Substitutions in a minibinder against a GGDEF domain-containing protein

The starting design was an 85-residue minibinder with this sequence: DEELDEEILEEIVEDVIERVEDSEDPFREFTDEAGRALAREYPDDPAKQFRLLLRAVRRMMAYFAEKYGLDPVEDGNVAFMSRRR

Its target was a GGDEF domain-containing protein from Bacillaceae, possibly a single domain of it: MVMADIDYFKHINDTYGHLNGDGILKQLTDVFKNLAAQITGANILICRYGGEEFIFFIEMEKNKDIQSIVTAFQDKVRKTSFYLEDTNEKIDLTLSFGVCPIENINDLTHSTGKADKCLYRSKNNGRNQISYA

This is the structural model for those sequences.
């Protein structure tokens, strides 16, 4: 289980308005869809639950590791240019991530809680980083 | 049998949605309840439990998108619950 959050998204909304914030979310969604479709050796379901919060459910083949997948999402977002709807001004985004394996699906609250704590640690350590449980 | 798995999955999704749709956090409660139901139905097959959980979550996201008139955002490996304005 992976939890992700857009770094400083409230600042984007406060500075550029909600129209531009919604446009950034749409552009980010397209980046996620395209990258998830390109990744082989894993089944990736990305859910948005909350304004800028995402949860990833990742089922991997044995020859794949979670670090390579999550790093690919982090890097792709860092290297992608995002554009404001009204001015076409370029802005850059980063994400913070928290990662916890799902050991037993009859206790997903435990895994979710650990991933949340990891995400919080990533934010507190300066953002734009991945923390593992 | 895949047809039986589909029947079980559909029953779980319908039952759990009905119990959690009015809660404060339907997504989190759905994933918890569906996870427990799948672990009960398939106690010795963790891979099947997880595979069916992903399908259950996709169905739940589609249900809420349709029910609340949200834009459907499910496309292959991505599912979103867009906020209704």
């Amino acid at each position: 289980m992976v939890m992700a959050d857009i770094d400083y998204f409230k600042h984007i909304n406060d500075t550029y308005g909600h129209l531009n914030g919604d446009g950034i979310l749409k552009q980010l969604t397209d980046v996620f869809k395209n990258l998830a479709a390109q990744i082989t050796g894993a089944n990736i379901l990305i859910c948005r639950y909350g304004g800028e919060e995402f949860i990833f459910f990742i089922e991997m083949e044995k020859n794949k590791d979670i670090q390579s997948i999550v790093t690919a999402f982090q890097d792709k977002v860092r290297k992608t240019s995002f554009y404001l709807e009204d001015t076409n001004e370029k802005i850059d985004l980063t994400l913070s991530f928290g990662v916890c394996p799902i050991e037993n699906i009859n206790d997903l609250t435990h895994s979710t809680g650990k991933a949340d704590k990891c995400l919080y640690r990533s934010k507190n350590n300066g953002r734009n980083q991945i923390s593992y449980a | 049998d895949e047809e039986l798995d589909e029947e079980i999955l559909e029953e779980i999704v319908e039952d759990v949605i009905e119990r959690v749709e009015d809660s404060e956090d339907p997504f989190r409660e759905f994933t918890d309840e569906a996870g427990r139901a799948l672990a009960r139905e398939y106690p010795d097959d963790p891979a099947k439990q997880f595979r069916l959980l992903l399908r259950a979550v996709r169905r739940m996201m589609a249900y809420f998108a349709e029910k609340y008139g949200l834009d459907p955002v499910e496309d292959g490996n991505v599912a979103f619950m867009s906020r209704r304005r």

All structures and binding outcomes here were computed predictions, not measurements.

Binder helices 2 and 3 lay against the target's sheet, where binder F27, F50, L54, V57 and M61 covered a largely hydrophobic patch around target L45, C47 and F57. Binder N77 and A79 paired with the backbone of target I46. Binder R28 formed a salt bridge with target D116, and binder D32 hydrogen-bonded to target T109.

Each design was built on and compared with the reference, meaning the best design so far. Below, residues belong to the binder unless marked as the target's.

1. Incorporating A79V+F80S was predicted to boost affinity. On strand 2, V79 kept the backbone bond to target I46, added one to target R48 and rested against target L45 and C47. S80 exchanged packing with target T29 for a hydrogen bond to target R48. Valine favors strands and may have steadied the pairing, although neither substitution was tested alone. This design became the reference.

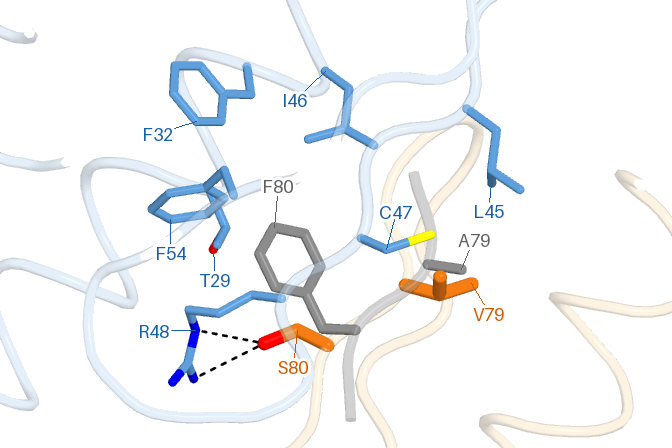
A79V+F80S beside target T29, L45, I46, C47 and R48, with old side chains gray, new ones orange and target residues blue. Dashes in these pictures mark polar contacts in a single prediction; the discussion ignores those that don't recur across predictions.

2. After R28K+F50Y+D75M, the predicted affinity was far lower. In the reference, R28 had formed salt bridges with target E53 and D116, F50 had covered target F57, I58 and E59, and D75 on strand 1 had paired with target K33. The variant could not be placed reliably, so its contacts offered no explanation.

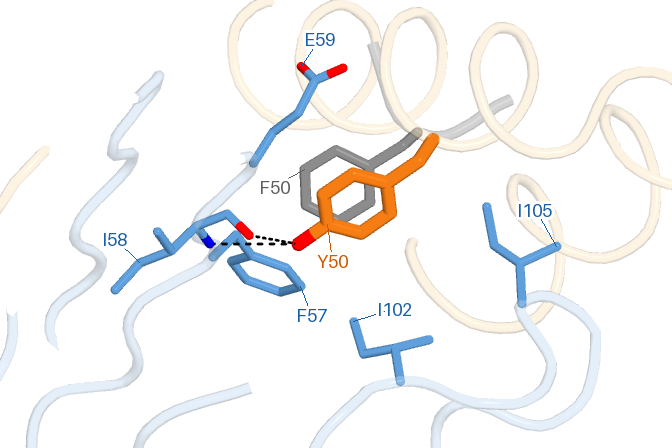
F50Y among target F57, I58, E59, I102 and I105.

3. R58M+D75E left the design a much weaker predicted binder. R58 on helix 3 had leaned on target L45, while D75 had sat near both the positive target K33 and the negative target D30. No dependable binding arrangement emerged, and the responsible substitution remained unknown.

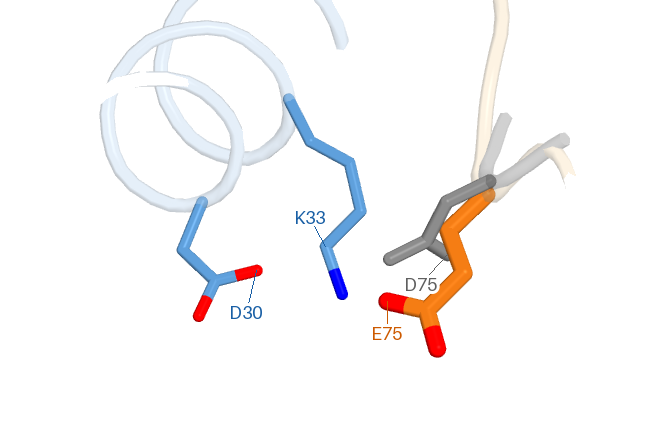
D75E near target D30 and K33, with the variant laid onto the earlier design's pose.

4. F27M+V57L probably gave a worse binder, according to the prediction. On helix 2, M27 still reached target C47 and Y49 but lost target I55 and F57. On helix 3, L57 met target L45 and F57 just as valine had. Losing the broad aromatic ring therefore seemed the likelier cause.

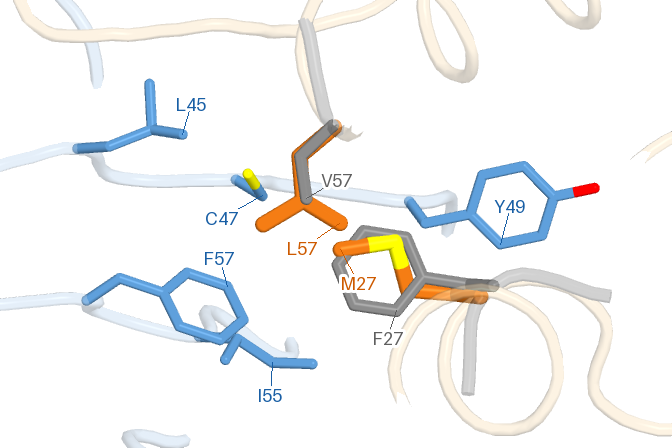
F27M+V57L with target L45, C47, Y49, I55 and F57.

5. The computed effect of T31V+D71E on binding was favorable. T31 on helix 2 had only grazed target F57 and L108, whereas V31 settled against them. Replacing a hydroxyl with a methyl plausibly suited these nonpolar neighbors. Position 71 on strand 1 made no lasting contact in either form, though a contribution could not be excluded. Elsewhere, Y68 gained a hydrogen bond to target Y49, and S80 went from hydrogen bonding with target R48 to packing against it. Both substitutions were carried forward.

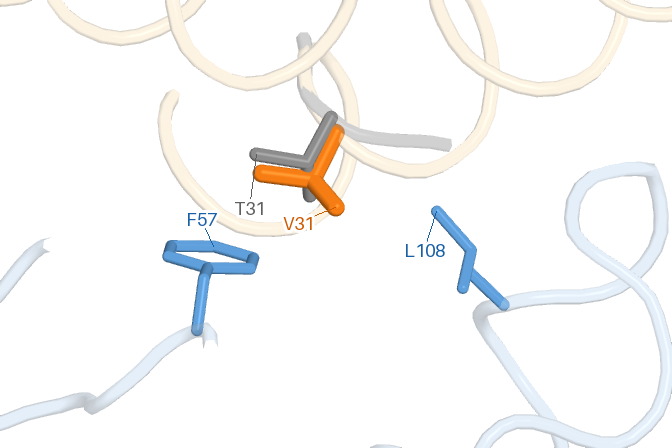
T31V beside target F57 and L108.

6. Introducing D32A+D75S+N77F was expected to reduce affinity sharply. A32 gave up hydrogen bonding to target T109, and S75 lost the salt bridge to target K33. In the loop before strand 2, F77 lay against target T29, F32, K33, I46 and F54, but lacked asparagine's bonds to the backbone of target I44 and I46. The binder shifted, and R28 parted from target E53. The added packing apparently did not repay the lost polar contacts.

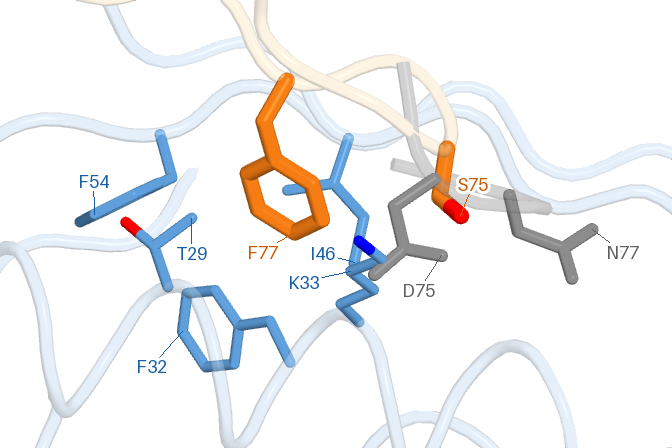
N77F+D75S near target T29, F32, K33, I46 and F54, with the old binder laid onto the new pose.

7. After D75S+V78T, the modelled affinity was lower. V78 on strand 2 had nestled among target T29, F32, K33 and I46, but T78 kept only target K33. S75 also touched that lysine, without a salt bridge. Either the lost charge pair or a hydroxyl in a mostly nonpolar site could have caused the decline.

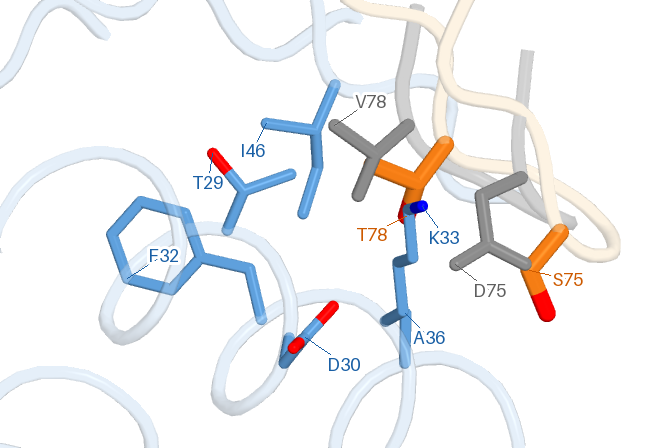
V78T+D75S with target T29, D30, F32, K33 and I46.

8. D32W+G35M made for a far weaker binder in the model. On helix 2, W32 traded hydrogen bonding with target T109 for packing against target L108 and T109, and M35 also reached target L108. The binder moved, separating R28 from target T112, V31 from target L108 and R36 from target N106. The added bulk may have pushed the helix out of position.

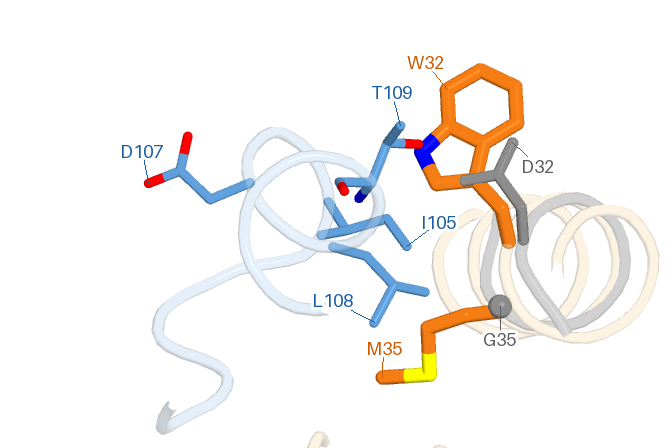
D32W+G35M beside target I105, D107, L108 and T109.

9. R28E+V78A was predicted to give a much worse binder. E28 lost the salt bridges to target E53 and D116, presumably because it now shared their negative charge. A78 only brushed target I46 where valine had filled a wider site. Both losses were plausible causes.

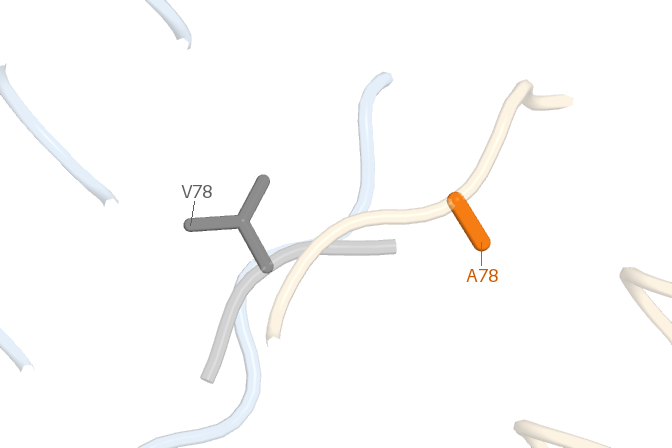
V78A, with the old binder laid onto the new pose and no target residue near enough to draw.

10. The predicted effect of F27L+Q49V on binding was unfavorable. L27 retained target Y49 and I55 but no longer reached target C47 or F57. V49 on helix 3 touched target I105 as glutamine had. As with methionine, the pattern suggested that an aliphatic side chain at position 27 covered too little of the sheet.

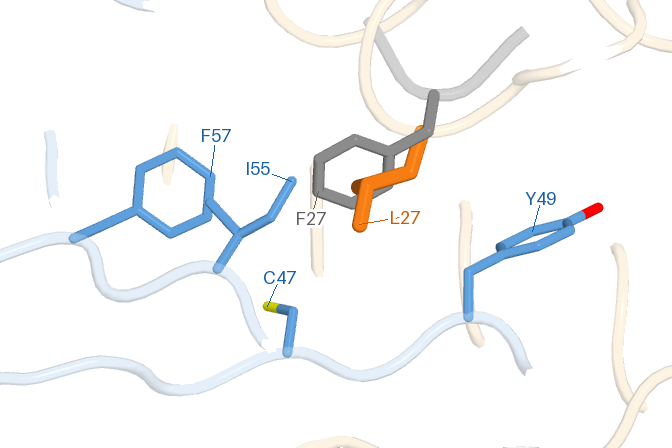
F27L among target C47, Y49, I55 and F57.

11. Incorporating D32A+Y42F+A47S raised the predicted affinity. A32 lost hydrogen bonding to target T109 but also removed a negative charge from beside target D107, which may have relieved repulsion. Loop position 42 stayed clear of the target, and position 47 on helix 3 still only skimmed target E59. No substitution could be credited alone, but the result suggested that D32A was not by itself behind the drop in design 6. All three entered the reference.

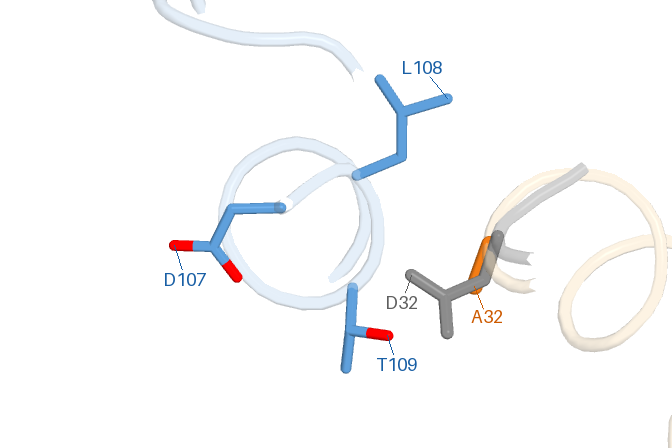
D32A beside target D107, L108 and T109.

12. After L38F+L53M, the computed affinity was about the same. F38 on helix 2 lost a marginal contact with target I105. M53 on helix 3 reached that same residue, where leucine had only grazed target L108. These small changes may have offset each other, and the reference was kept.

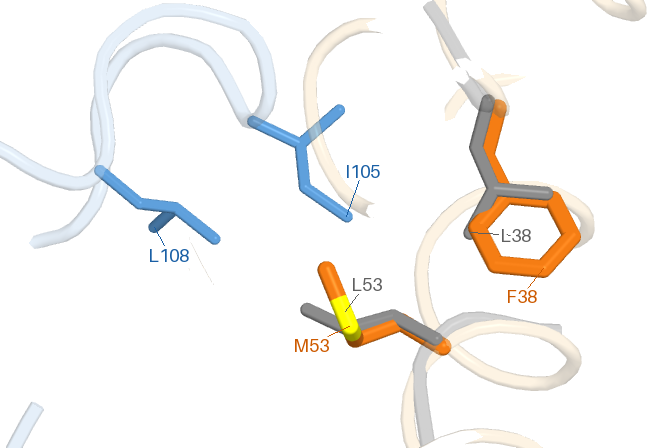
L53M+L38F near target I105 and L108.

13. E6L+N77Y left a weaker predicted binder. Position 6 on helix 1 had no stable contact before or after. Y77 lay against target A36 and A37 and kept the backbone pairing with target I46, but lost the hydrogen bond to the backbone of target I44. M60 and Y68 also lost hold of target Y49. N77Y was the likelier cause, given its place at the interface.

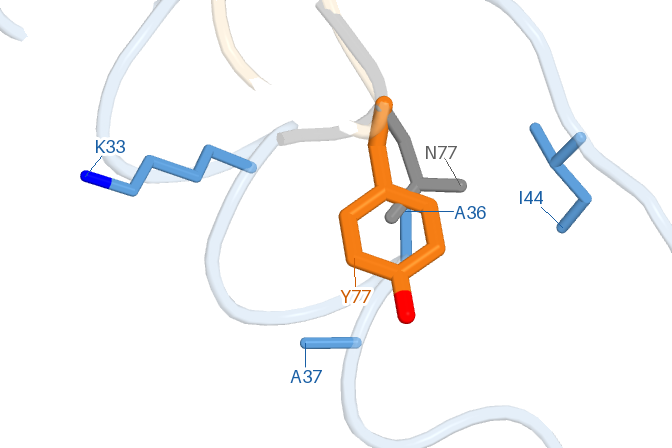
N77Y with target K33, A36, A37 and I44.

14. F64H+N77Y came out of the prediction as a far worse binder. F64 on helix 3 had rested on target Y49, whereas H64 found no steady partner. The binder shifted, and Y77 met target T29 with the bonds to target I44 and I46 gone. R28 also lost target E53, and F50 lost target F57. Disturbing the helix and loop together may have unseated the interface.

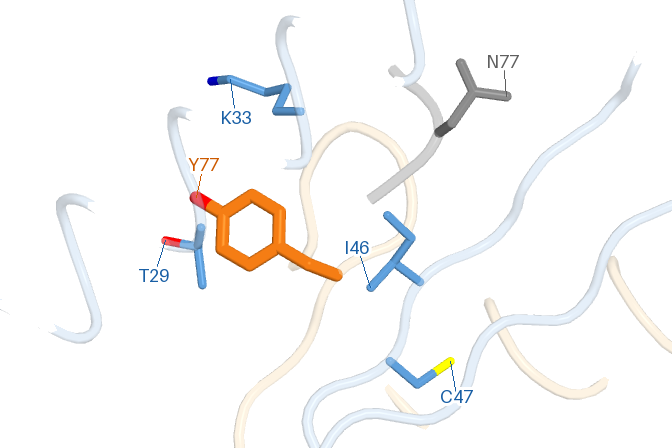
N77Y near target T29, K33, I46 and C47, with the old binder laid onto the new pose.

15. The modelled effect of N77Y+M81L on binding was unfavorable. Y77 again gained target A37 and lost the bond to target I44. L81 on strand 2 added backbone pairing with target R48 but gave up target Y49, as did M60 and Y68. New hydrogen bonds from S80 and S82 to target R48 apparently did not compensate.

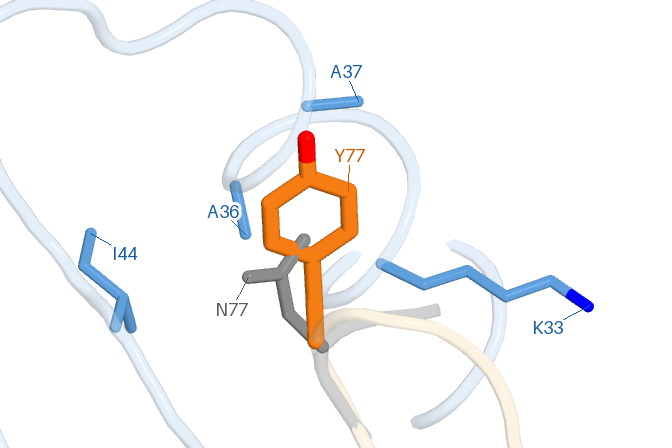
N77Y beside target K33, A36, A37 and I44.

16. Introducing F27L+A32L was predicted to reduce affinity greatly. L27 again missed target C47 and F57. L32 pressed against target L108 and T109, while V31 lost target L108 and Y68 lost target Y49. As in design 8, a larger residue at position 32 may have displaced its neighbor, here compounding the loss of the ring.

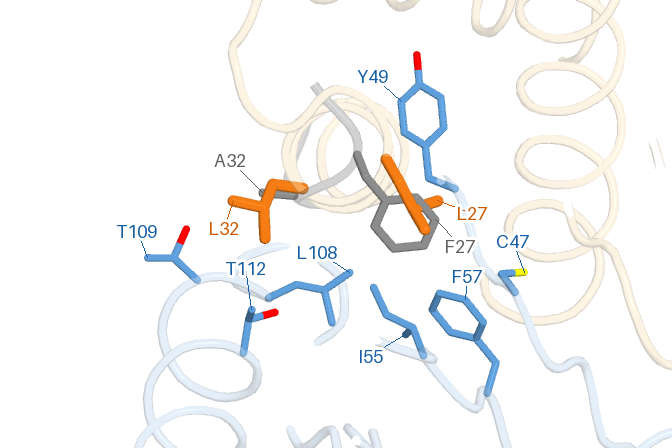
F27L+A32L with target C47, Y49, I55, F57, L108 and T109.

Design 11 was the best overall, carrying T31V+D32A+Y42F+A47S+D71E+A79V+F80S. It was predicted to bind far better than the start, and its interface was modelled with confidence.

Its sequence was: DEELDEEILEEIVEDVIERVEDSEDPFREFVAEAGRALAREFPDDPSKQFRLLLRAVRRMMAYFAEKYGLEPVEDGNVVSMSRRR

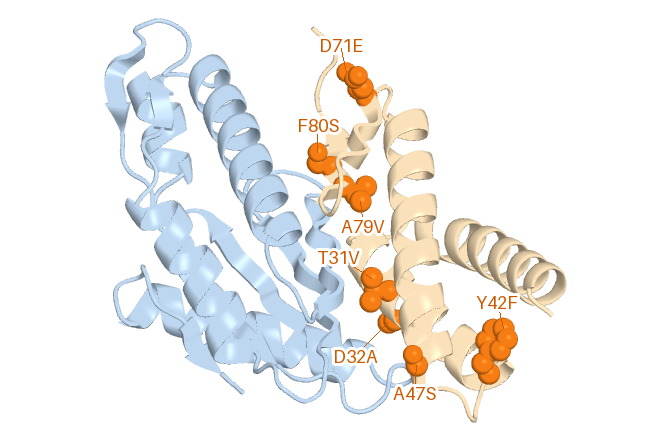
The whole final complex, with the target pale blue, the binder pale orange and side chains that differ from the start as orange spheres.

Overall, the predictions favored a binder that covered the target's hydrophobic sheet and paired with its edge. Phenylalanine at position 27 spanned target C47, Y49, I55 and F57 more fully than methionine or leucine. Nonpolar V31, F50, L54 and V57 surrounded target F57, while M60, M61, F64, Y68 and M81 gathered around target Y49. Along the edge, the favored designs had asparagine at 77 for hydrogen bonding to the target's backbone, valines at 78 and 79 for packing, and serine at 80. They also kept positive R28 facing target E53 and D116, and negative D75 beside target K33. Position 32 was small and neutral in the best design.

The predictions disfavored designs with bulky residues at 32 or 35, an aromatic ring at 77, a smaller or more polar residue at 78, or replacements for F27, R28, F64 or D75. Because substitutions always came in groups, each of these preferences remained an inference.